# Side-chain changes in a minibinder against a SixA phosphatase

The target is a SixA phosphatase family protein from Ferrimicrobium.

Target sequence: MAIIVLRHAKARASAGSGGDLDRVLDPVGIQQAKTVAQVIGHLAIDTSRLRVLVSPALRCQNTVAPLVSRFSVEPLVDKRLLEYASDSELLELVSLARSASGTWVICGHGPSLLRLVRLLVREQGAMVADRELSLGVAAFLYLEFWAVSGRPLSLLARYAPPRYQGTVLIG

Starting binder: HEEDEEDEEELDKLEATVIEITDDGRLVIRFSSPKFVLEFYFYLSDKGSGKDERRWFREFLRRILRLILAVVKEMEEERRQ

In silico complex, binder last:
């Protein structure tokens, strides 16, 4: 069983005439979403049991769209992934993730997703260190159950798309 | 002038670095390219057999390597022409 906690890709600053939930990906975010789908598709070996849970925000739905298309899955839109979700709502998602089989991609917003991971650590004993809790746009944490040791969900991988401009400037 | 050929340069610049062993006994390997950073955390077996540990580690590395090569190849194929 595996859980991929995915922050939405880069979004436009404004939705024009719509509200915050109507903000869509910008051109960089569109490419980030495509790359994320490629990486997740090869990372999740058992793709026949891949499920997608996504925030109602259009930027989140757009982030998972290439993945949804790649695996022909129907995404489940869930309000408990909204940016200001309560801890009680996130605990319901933690319980759902525990009871499910296969691979779940959970796409939402940075602060609430990090709270979700902290709840997985605290309530279900997920093995993620505090310094490993970092989610930039279009980044994800991949948690997998270690079948050999019978350990709880453990951080197996972190993915981040480096920005060429940012990488060059930092170097 | 032609479009940036970053996909081939990314493959040529793919680096793998062992970063650390975490406090809870995971080995961290980072794969870096201009287009992405992937860090893998894998648990060294706490079971007794070194033979089983090396086989598990080798299988895990093969899985990771195949994943990275497949992603890079797929990015190259999406570059039209």
């Amino acid at each position: 069983m595996a859980i991929i906690v995915l922050r939405h890709a880069k979004a436009r600053a404004s939705a024009g005439s719509g509200g915050d939930l109507d903000r869509v990906l910008d051109p960089v975010g569109i490419q980030q979403a495509k790359t994320v789908a490629q990486v997740i598709g090869h990372l999740a070996i058992d793709t026949s049991r891949l499920r997608v849970l996504v925030s109602p925000a259009l930027r989140c739905q757009n982030t998972v769209a290439p993945l949804v298309s790649r695996f022909s899955v129907e995404p489940l839109v869930d309000k408990r992934l909204l940016e200001y979700a309560s801890d009680s709502e996130l605990l319901e998602l933690v319980s759902l993730a525990r009871s499910a089989s296969g691979t779940w991609v959970i796409c939402g917003h940075g602060p609430s997703l990090l709270r979700l991971v902290r709840l997985l650590v605290r309530e279900q004993g997920a093995m993620v260190a505090d310094r490993e809790l970092s989610l930039g746009v279009a980044a994800f944490l991949y948690l997998e159950f270690w079948a050999v040791s019978g350990r709880p969900l453990s951080l197996l991988a972190r993915y981040a798309p480096p920005r060429y401009q940012g990488t060059v400037l930092i170097g | 002038h032609e479009e940036d050929e970053e996909d081939e340069e990314e493959l040529d610049k793919l680096e793998a670095t062992v970063i650390e062993i975490t406090d809870d006994g995971r080995l961290v390997i980072r794969f870096s390219s201009p287009k992405f950073v992937l860090e893998f955390y894998f648990y060294l077996s706490d079971k007794g057999s070194g033979k089983d540990e090396r086989r598990w580690f080798r299988e895990f590395l093969r899985r990771i390597l195949r994943l990275i090569l497949a992603v890079v190849k797929e990015m190259e194929e999406e570059r039209r022409q």

All structures, and all effects on binding, are computed rather than measured.

## L67T and E78D

The L67T/E78D variant, modelled with the target, appears to be a much stronger binder. Both changes shorten side chains on the binder's third helix. T67 keeps the leucine's contacts with target H42 and L43, while D78 gives up a hydrogen bond to target Q38. The contacts do not explain the gain. This variant becomes the parent.

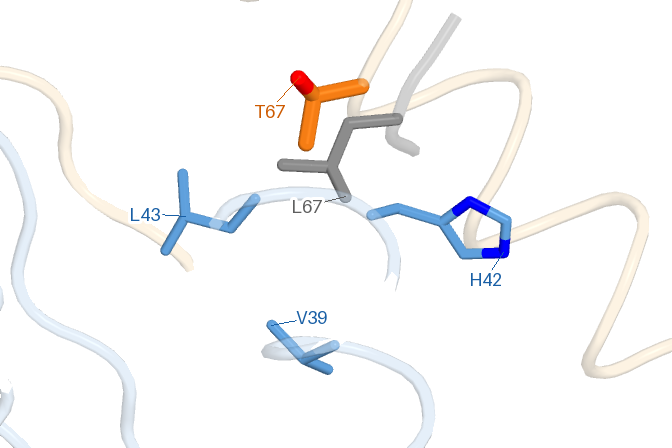
L67T near target V39, H42 and L43, with the old side chain gray, the new one orange and target residues blue. Only one of the repeated predictions is pictured each time, with dashes for its possible hydrogen bonds; the discussion ignores those that don't recur across predictions.

## Y43F and M75W

If Y43F and M75W are made, binding is likely to be far poorer. Loop residue F43 keeps target M127 and R151 and adds S154 and L156, but the bulky helical W75 finds no steady partner. The binder shifts, losing hydrophobic contacts between its third strand and target V39, L43 and Y159. Both changes are dropped.

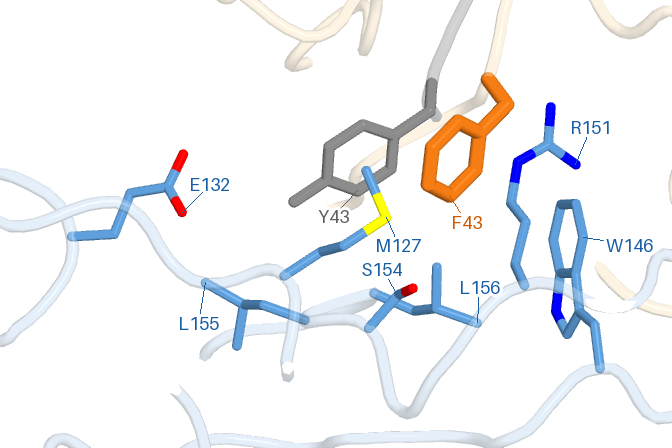
Y43F with target M127, W146, R151, S154 and L156.

## E20D, E39V and E59F

The predicted verdict on E20D, E39V and E59F is no change in binding. The shorter D20 still forms a salt bridge with target R131, and F59 only grazes target W146. On the third strand, the new valine retains the backbone hydrogen bond to target R158, which suggests that a charge is optional here. The parent stays.

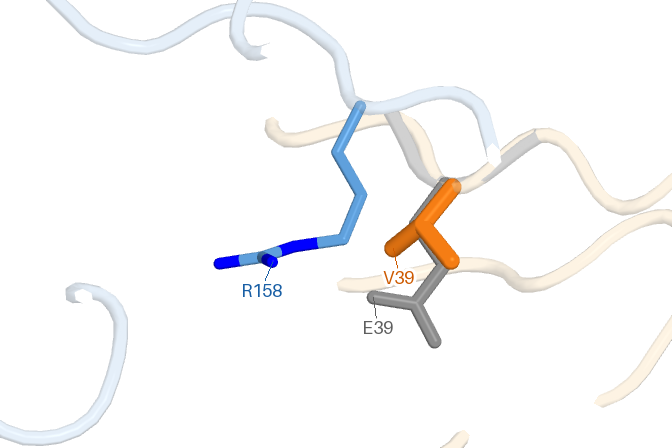
E39V beside target R158.

## E39D, Y41V, R63F and V71A

Under E39D, Y41V, R63F and V71A, computed affinity falls sharply. D39 gains a salt bridge to target R158, but V41 loses the tyrosine's reach to target E132, A157 and R158. On the third helix, F63 cannot reproduce the arginine's polar bonds to target Y142, E144 and the L43 backbone, and A71 loses target V39 and H42. The binder shifts, and the variant is discarded.

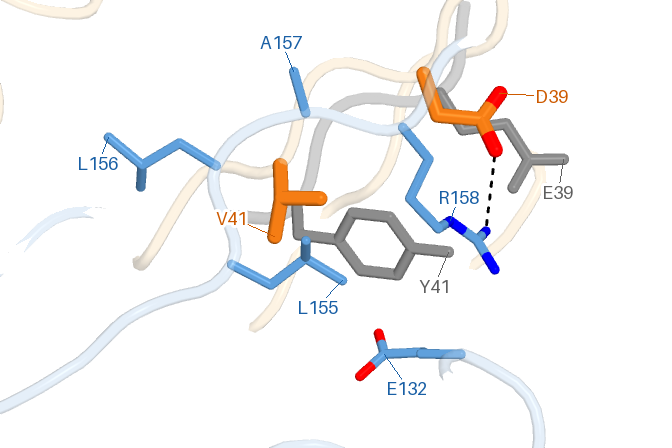
Y41V and E39D with target E132 and L155 through R158.

## V37T, W56F, E59I and M75F

Computationally, the binder carrying V37T, W56F, E59I and M75F compares very unfavorably with the parent. Strand residue T37 keeps its backbone bond to target A160, and F75 meets target T35. F56 loses the tryptophan's contacts with target W146, V148 and S149, and I59 has no steady partner. No single change can be blamed, and none is kept.

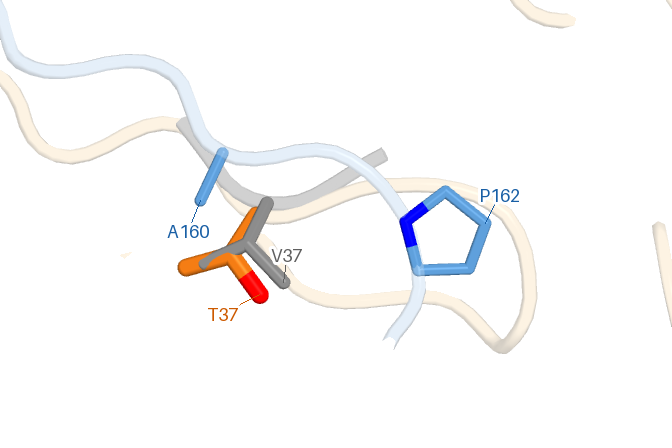
V37T near target A160 and P162.

## F36R and Y43L

With F36R and Y43L, the binder is expected to bind far worse, and both are rejected. No reliable complex emerges. In the parent, F36 lies against target Y159, and Y43 against target M127 and R151. Losing these flat aromatic surfaces at both ends of the third strand may unsettle it.

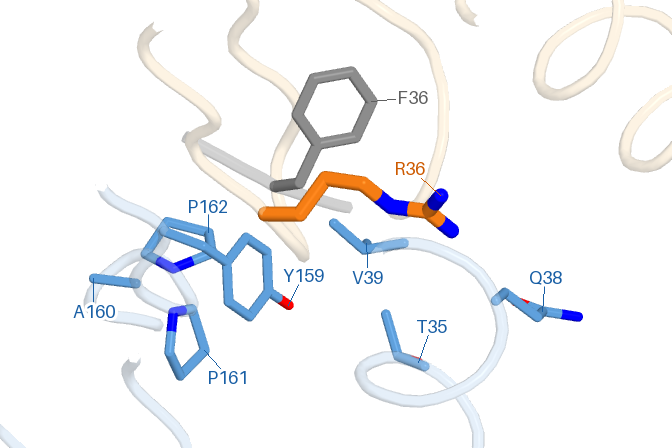
F36R near target T35, V39 and Y159.

## L38I, W56E and E74Y

The modelled L38I/W56E/E74Y variant seems a much weaker binder. I38 keeps target Y159 but loses V39. E56 trades contact with the target's W146 loop for a salt bridge to R151. Y74 reaches target Q31 and T35 but forfeits the glutamate's bonds to H42 and R70. The new polar contacts apparently fail to compensate, so the parent stands.

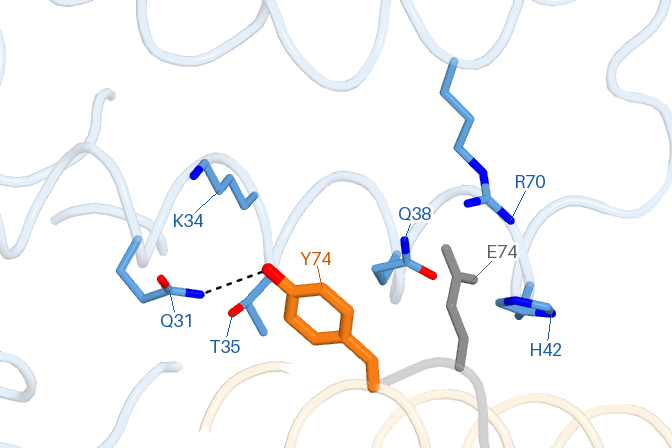
E74Y among target Q31, T35, Q38, H42 and R70.

## E6W, P34V, E39Y and E74N

If E6W, P34V, E39Y and E74N are made, binding is likely to be much poorer. The variant cannot be placed dependably on the target and is set aside. In the parent, E6 has no steady target contact and P34 only brushes target P162. Removing the charge that pairs with target R70, or the proline's restraint on a binder loop, could contribute.

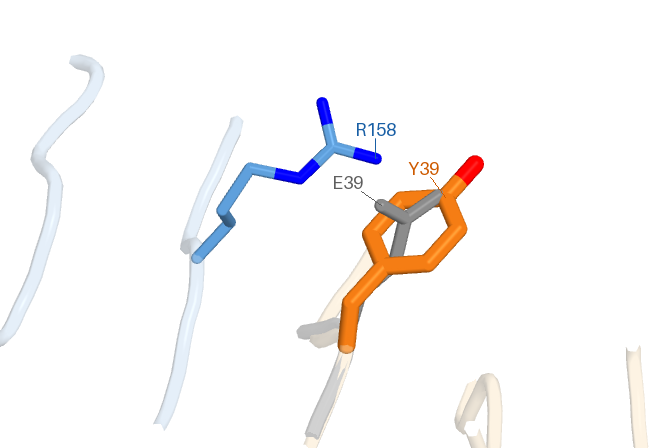
E39Y beside target R158.

## E10A, V71F and E74R

For E10A, V71F and E74R, the computed verdict is greatly worsened binding. Position 10 stays clear of the target, while the larger F71 keeps target H42 but loses V39. R74 puts a positive charge where glutamate paired with target R70, and it bonds instead to the target's L43 backbone. Repulsion and bulk may explain why the binder shifts. Nothing is carried forward.

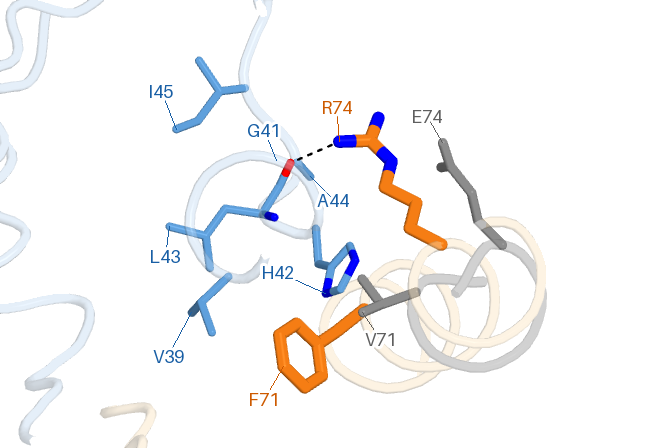
E74R and V71F near target V39, H42 and L43, with the old binder laid onto the new pose.

## Y41S and R54E

Under Y41S and R54E, predicted affinity drops steeply, and the parent is retained. S41 keeps the backbone bond to target L156 and hydrogen-bonds to target E132, but lacks the ring's broad contact. Binder F60 moves from target L156 to L155. Position 54 has no steady target contact, although its charge reversal could act indirectly.

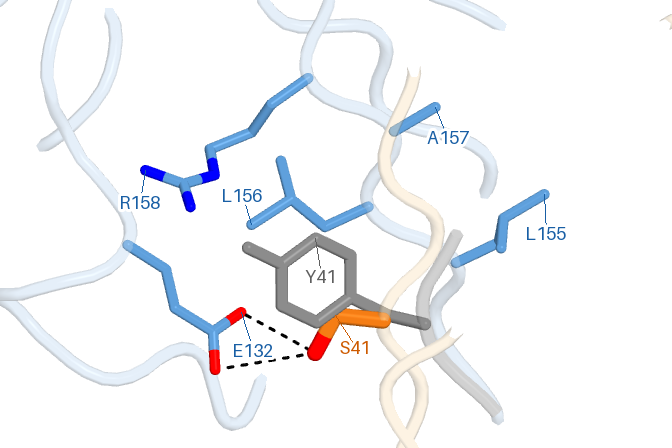
Y41S with target E132 and L155 through R158.

## E39D, Y41S, K47A and G48F

Computationally, the binder carrying E39D, Y41S, K47A and G48F compares favorably with the parent and replaces it. D39 forms a salt bridge with target R158, and S41 bonds to the backbone of target L155 and L156. A47 and F48, in the second helix, make no steady target contact, but neighbouring D46 regains its starting salt bridge to target R151. Both E39D and Y41S also appeared in much weaker variants, so the accompanying changes seem to matter.

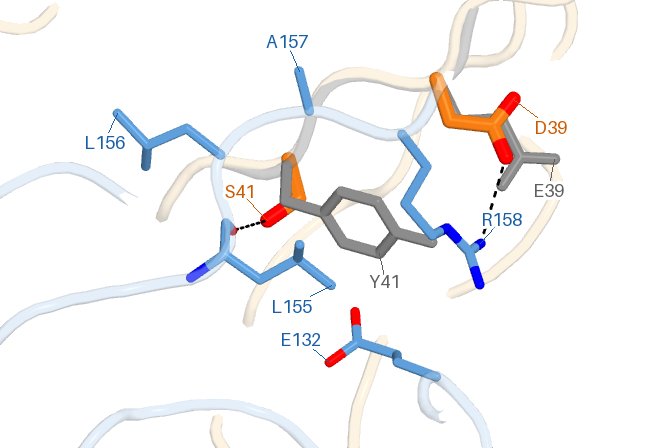
Y41S and E39D with target E132 and L155 through R158.

## R26K, K35I and V37A

With R26K, K35I and V37A, the binder is expected to bind worse, so the parent stays. On the second strand, K26 preserves the salt bridge to target E132 but loses W146, perhaps because lysine lacks arginine's flat guanidinium group. I35 remains peripheral. A37 loses the backbone bond to target A160, possibly reflecting alanine's weaker preference for strands.

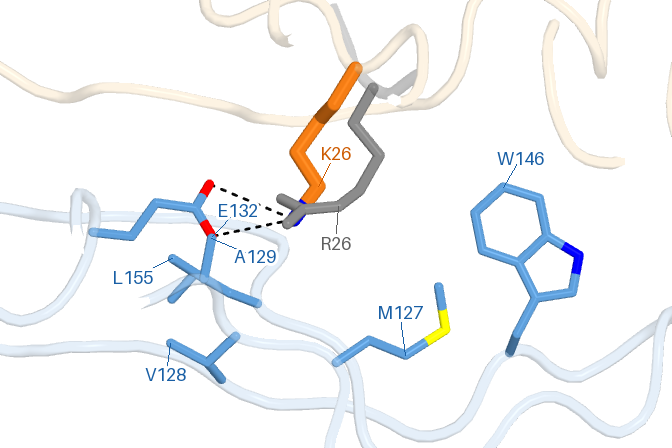
R26K near target M127, E132 and W146.

## D52E and W56F

Modelled in complex, the D52E/W56F variant seems no different as a binder and is not adopted. On the third helix, the longer E52 hydrogen-bonds to target S149, while F56 rests against target W146, A147 and V148. Phenylalanine can apparently serve here, although it lost contact in the earlier combination.

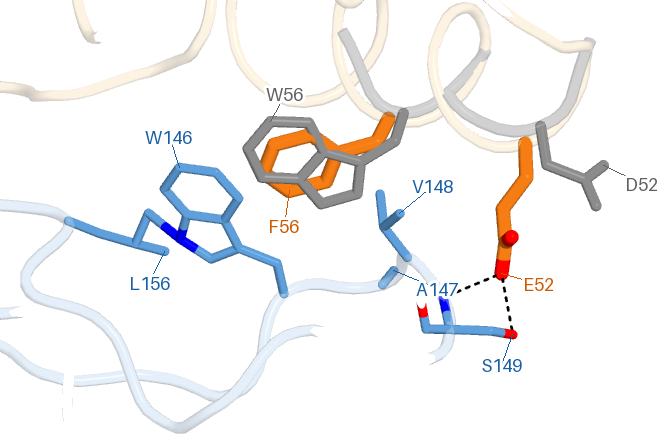
W56F and D52E beside target W146 through S149.

## Y43F, A70G and V71I

If Y43F, A70G and V71I are made, binding is likely to be better, and this variant becomes the parent. F43 keeps target M127, W146 and R151 without the hydroxyl. The backbone of G70 hydrogen-bonds to target H42, and I71 offers slightly more hydrophobic surface to target V39 and H42. The credit cannot be divided, but the result casts suspicion on M75W in the earlier Y43F variant.

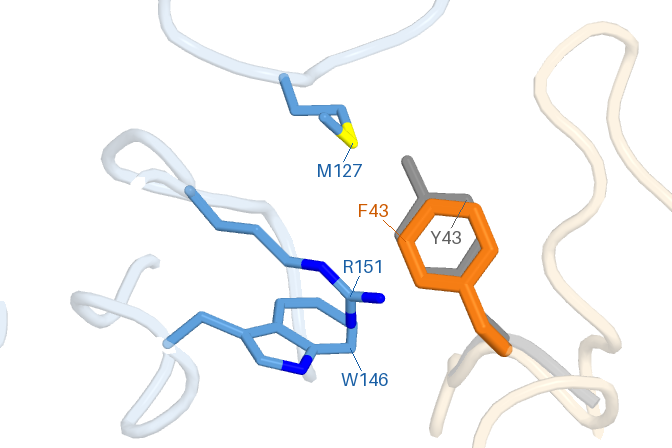
Y43F among target M127, W146 and R151.

## K35T and F36E

The predicted verdict on K35T and F36E is a large loss of binding, with no trustworthy placement on the target. K35 makes only glancing contacts in the parent, whereas F36 lies against target Y159. As with F36R, replacing that ring with a charge is a plausible cause. Neither change is kept.

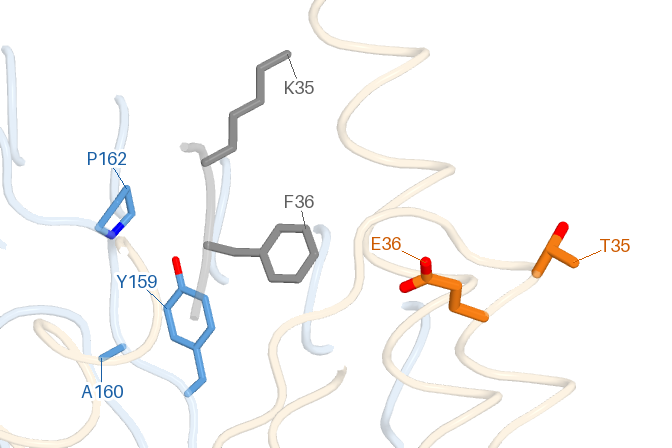
K35T and F36E near target Y159, A160 and P162, with the variant laid onto the parent's pose.

## What the target asks of a binder

The best design carries E39D, Y41S, Y43F, K47A, G48F, L67T, A70G, V71I and E78D, and is predicted to bind far better than the starting binder.

Final binder: HEEDEEDEEELDKLEATVIEITDDGRLVIRFSSPKFVLDFSFFLSDAFSGKDERRWFREFLRRILRTILGIVKEMEEDRRQ

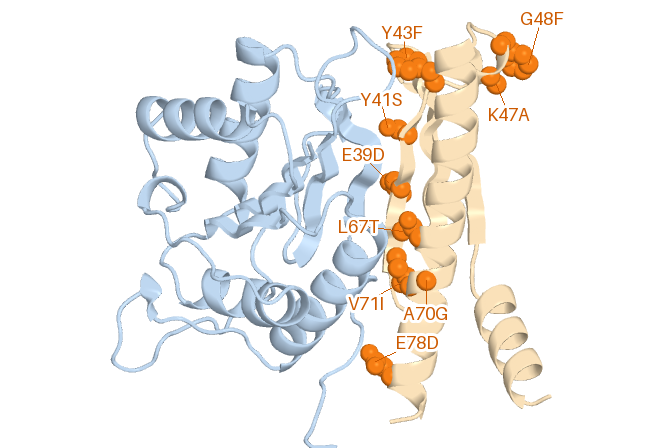
The final complex, with the target pale blue, the binder pale orange and side chains that differ from the start as orange spheres.

The predictions favor a binder strand whose positions 37, 39 and 41 pair through the backbone with target A160, R158 and L156. Side chains can vary at 39 and 41, depending on context, while valine is preferred at 37. Binder F36, L38 and F40 supply hydrophobic cover for target Y159, V39 and L43. Aromatic rings at 43 and 56 suit the region around target W146, and F60 covers target L156.

Along the binder's third helix, the models favor compact residues at 67 and 70 and a medium, branched one at 71, all facing target H42. Complementary charges surround this core: binder E20, R26, D39, D46, R63 and E74 meet target R131, E132, R158, R151, E144 and R70, respectively.

The predictions argue against a charge at binder position 36 or 56, replacing R63 or E74, alanine or phenylalanine at 71, and aromatic bulk at 75. Each was tried only alongside other changes, so these cautions remain inferences.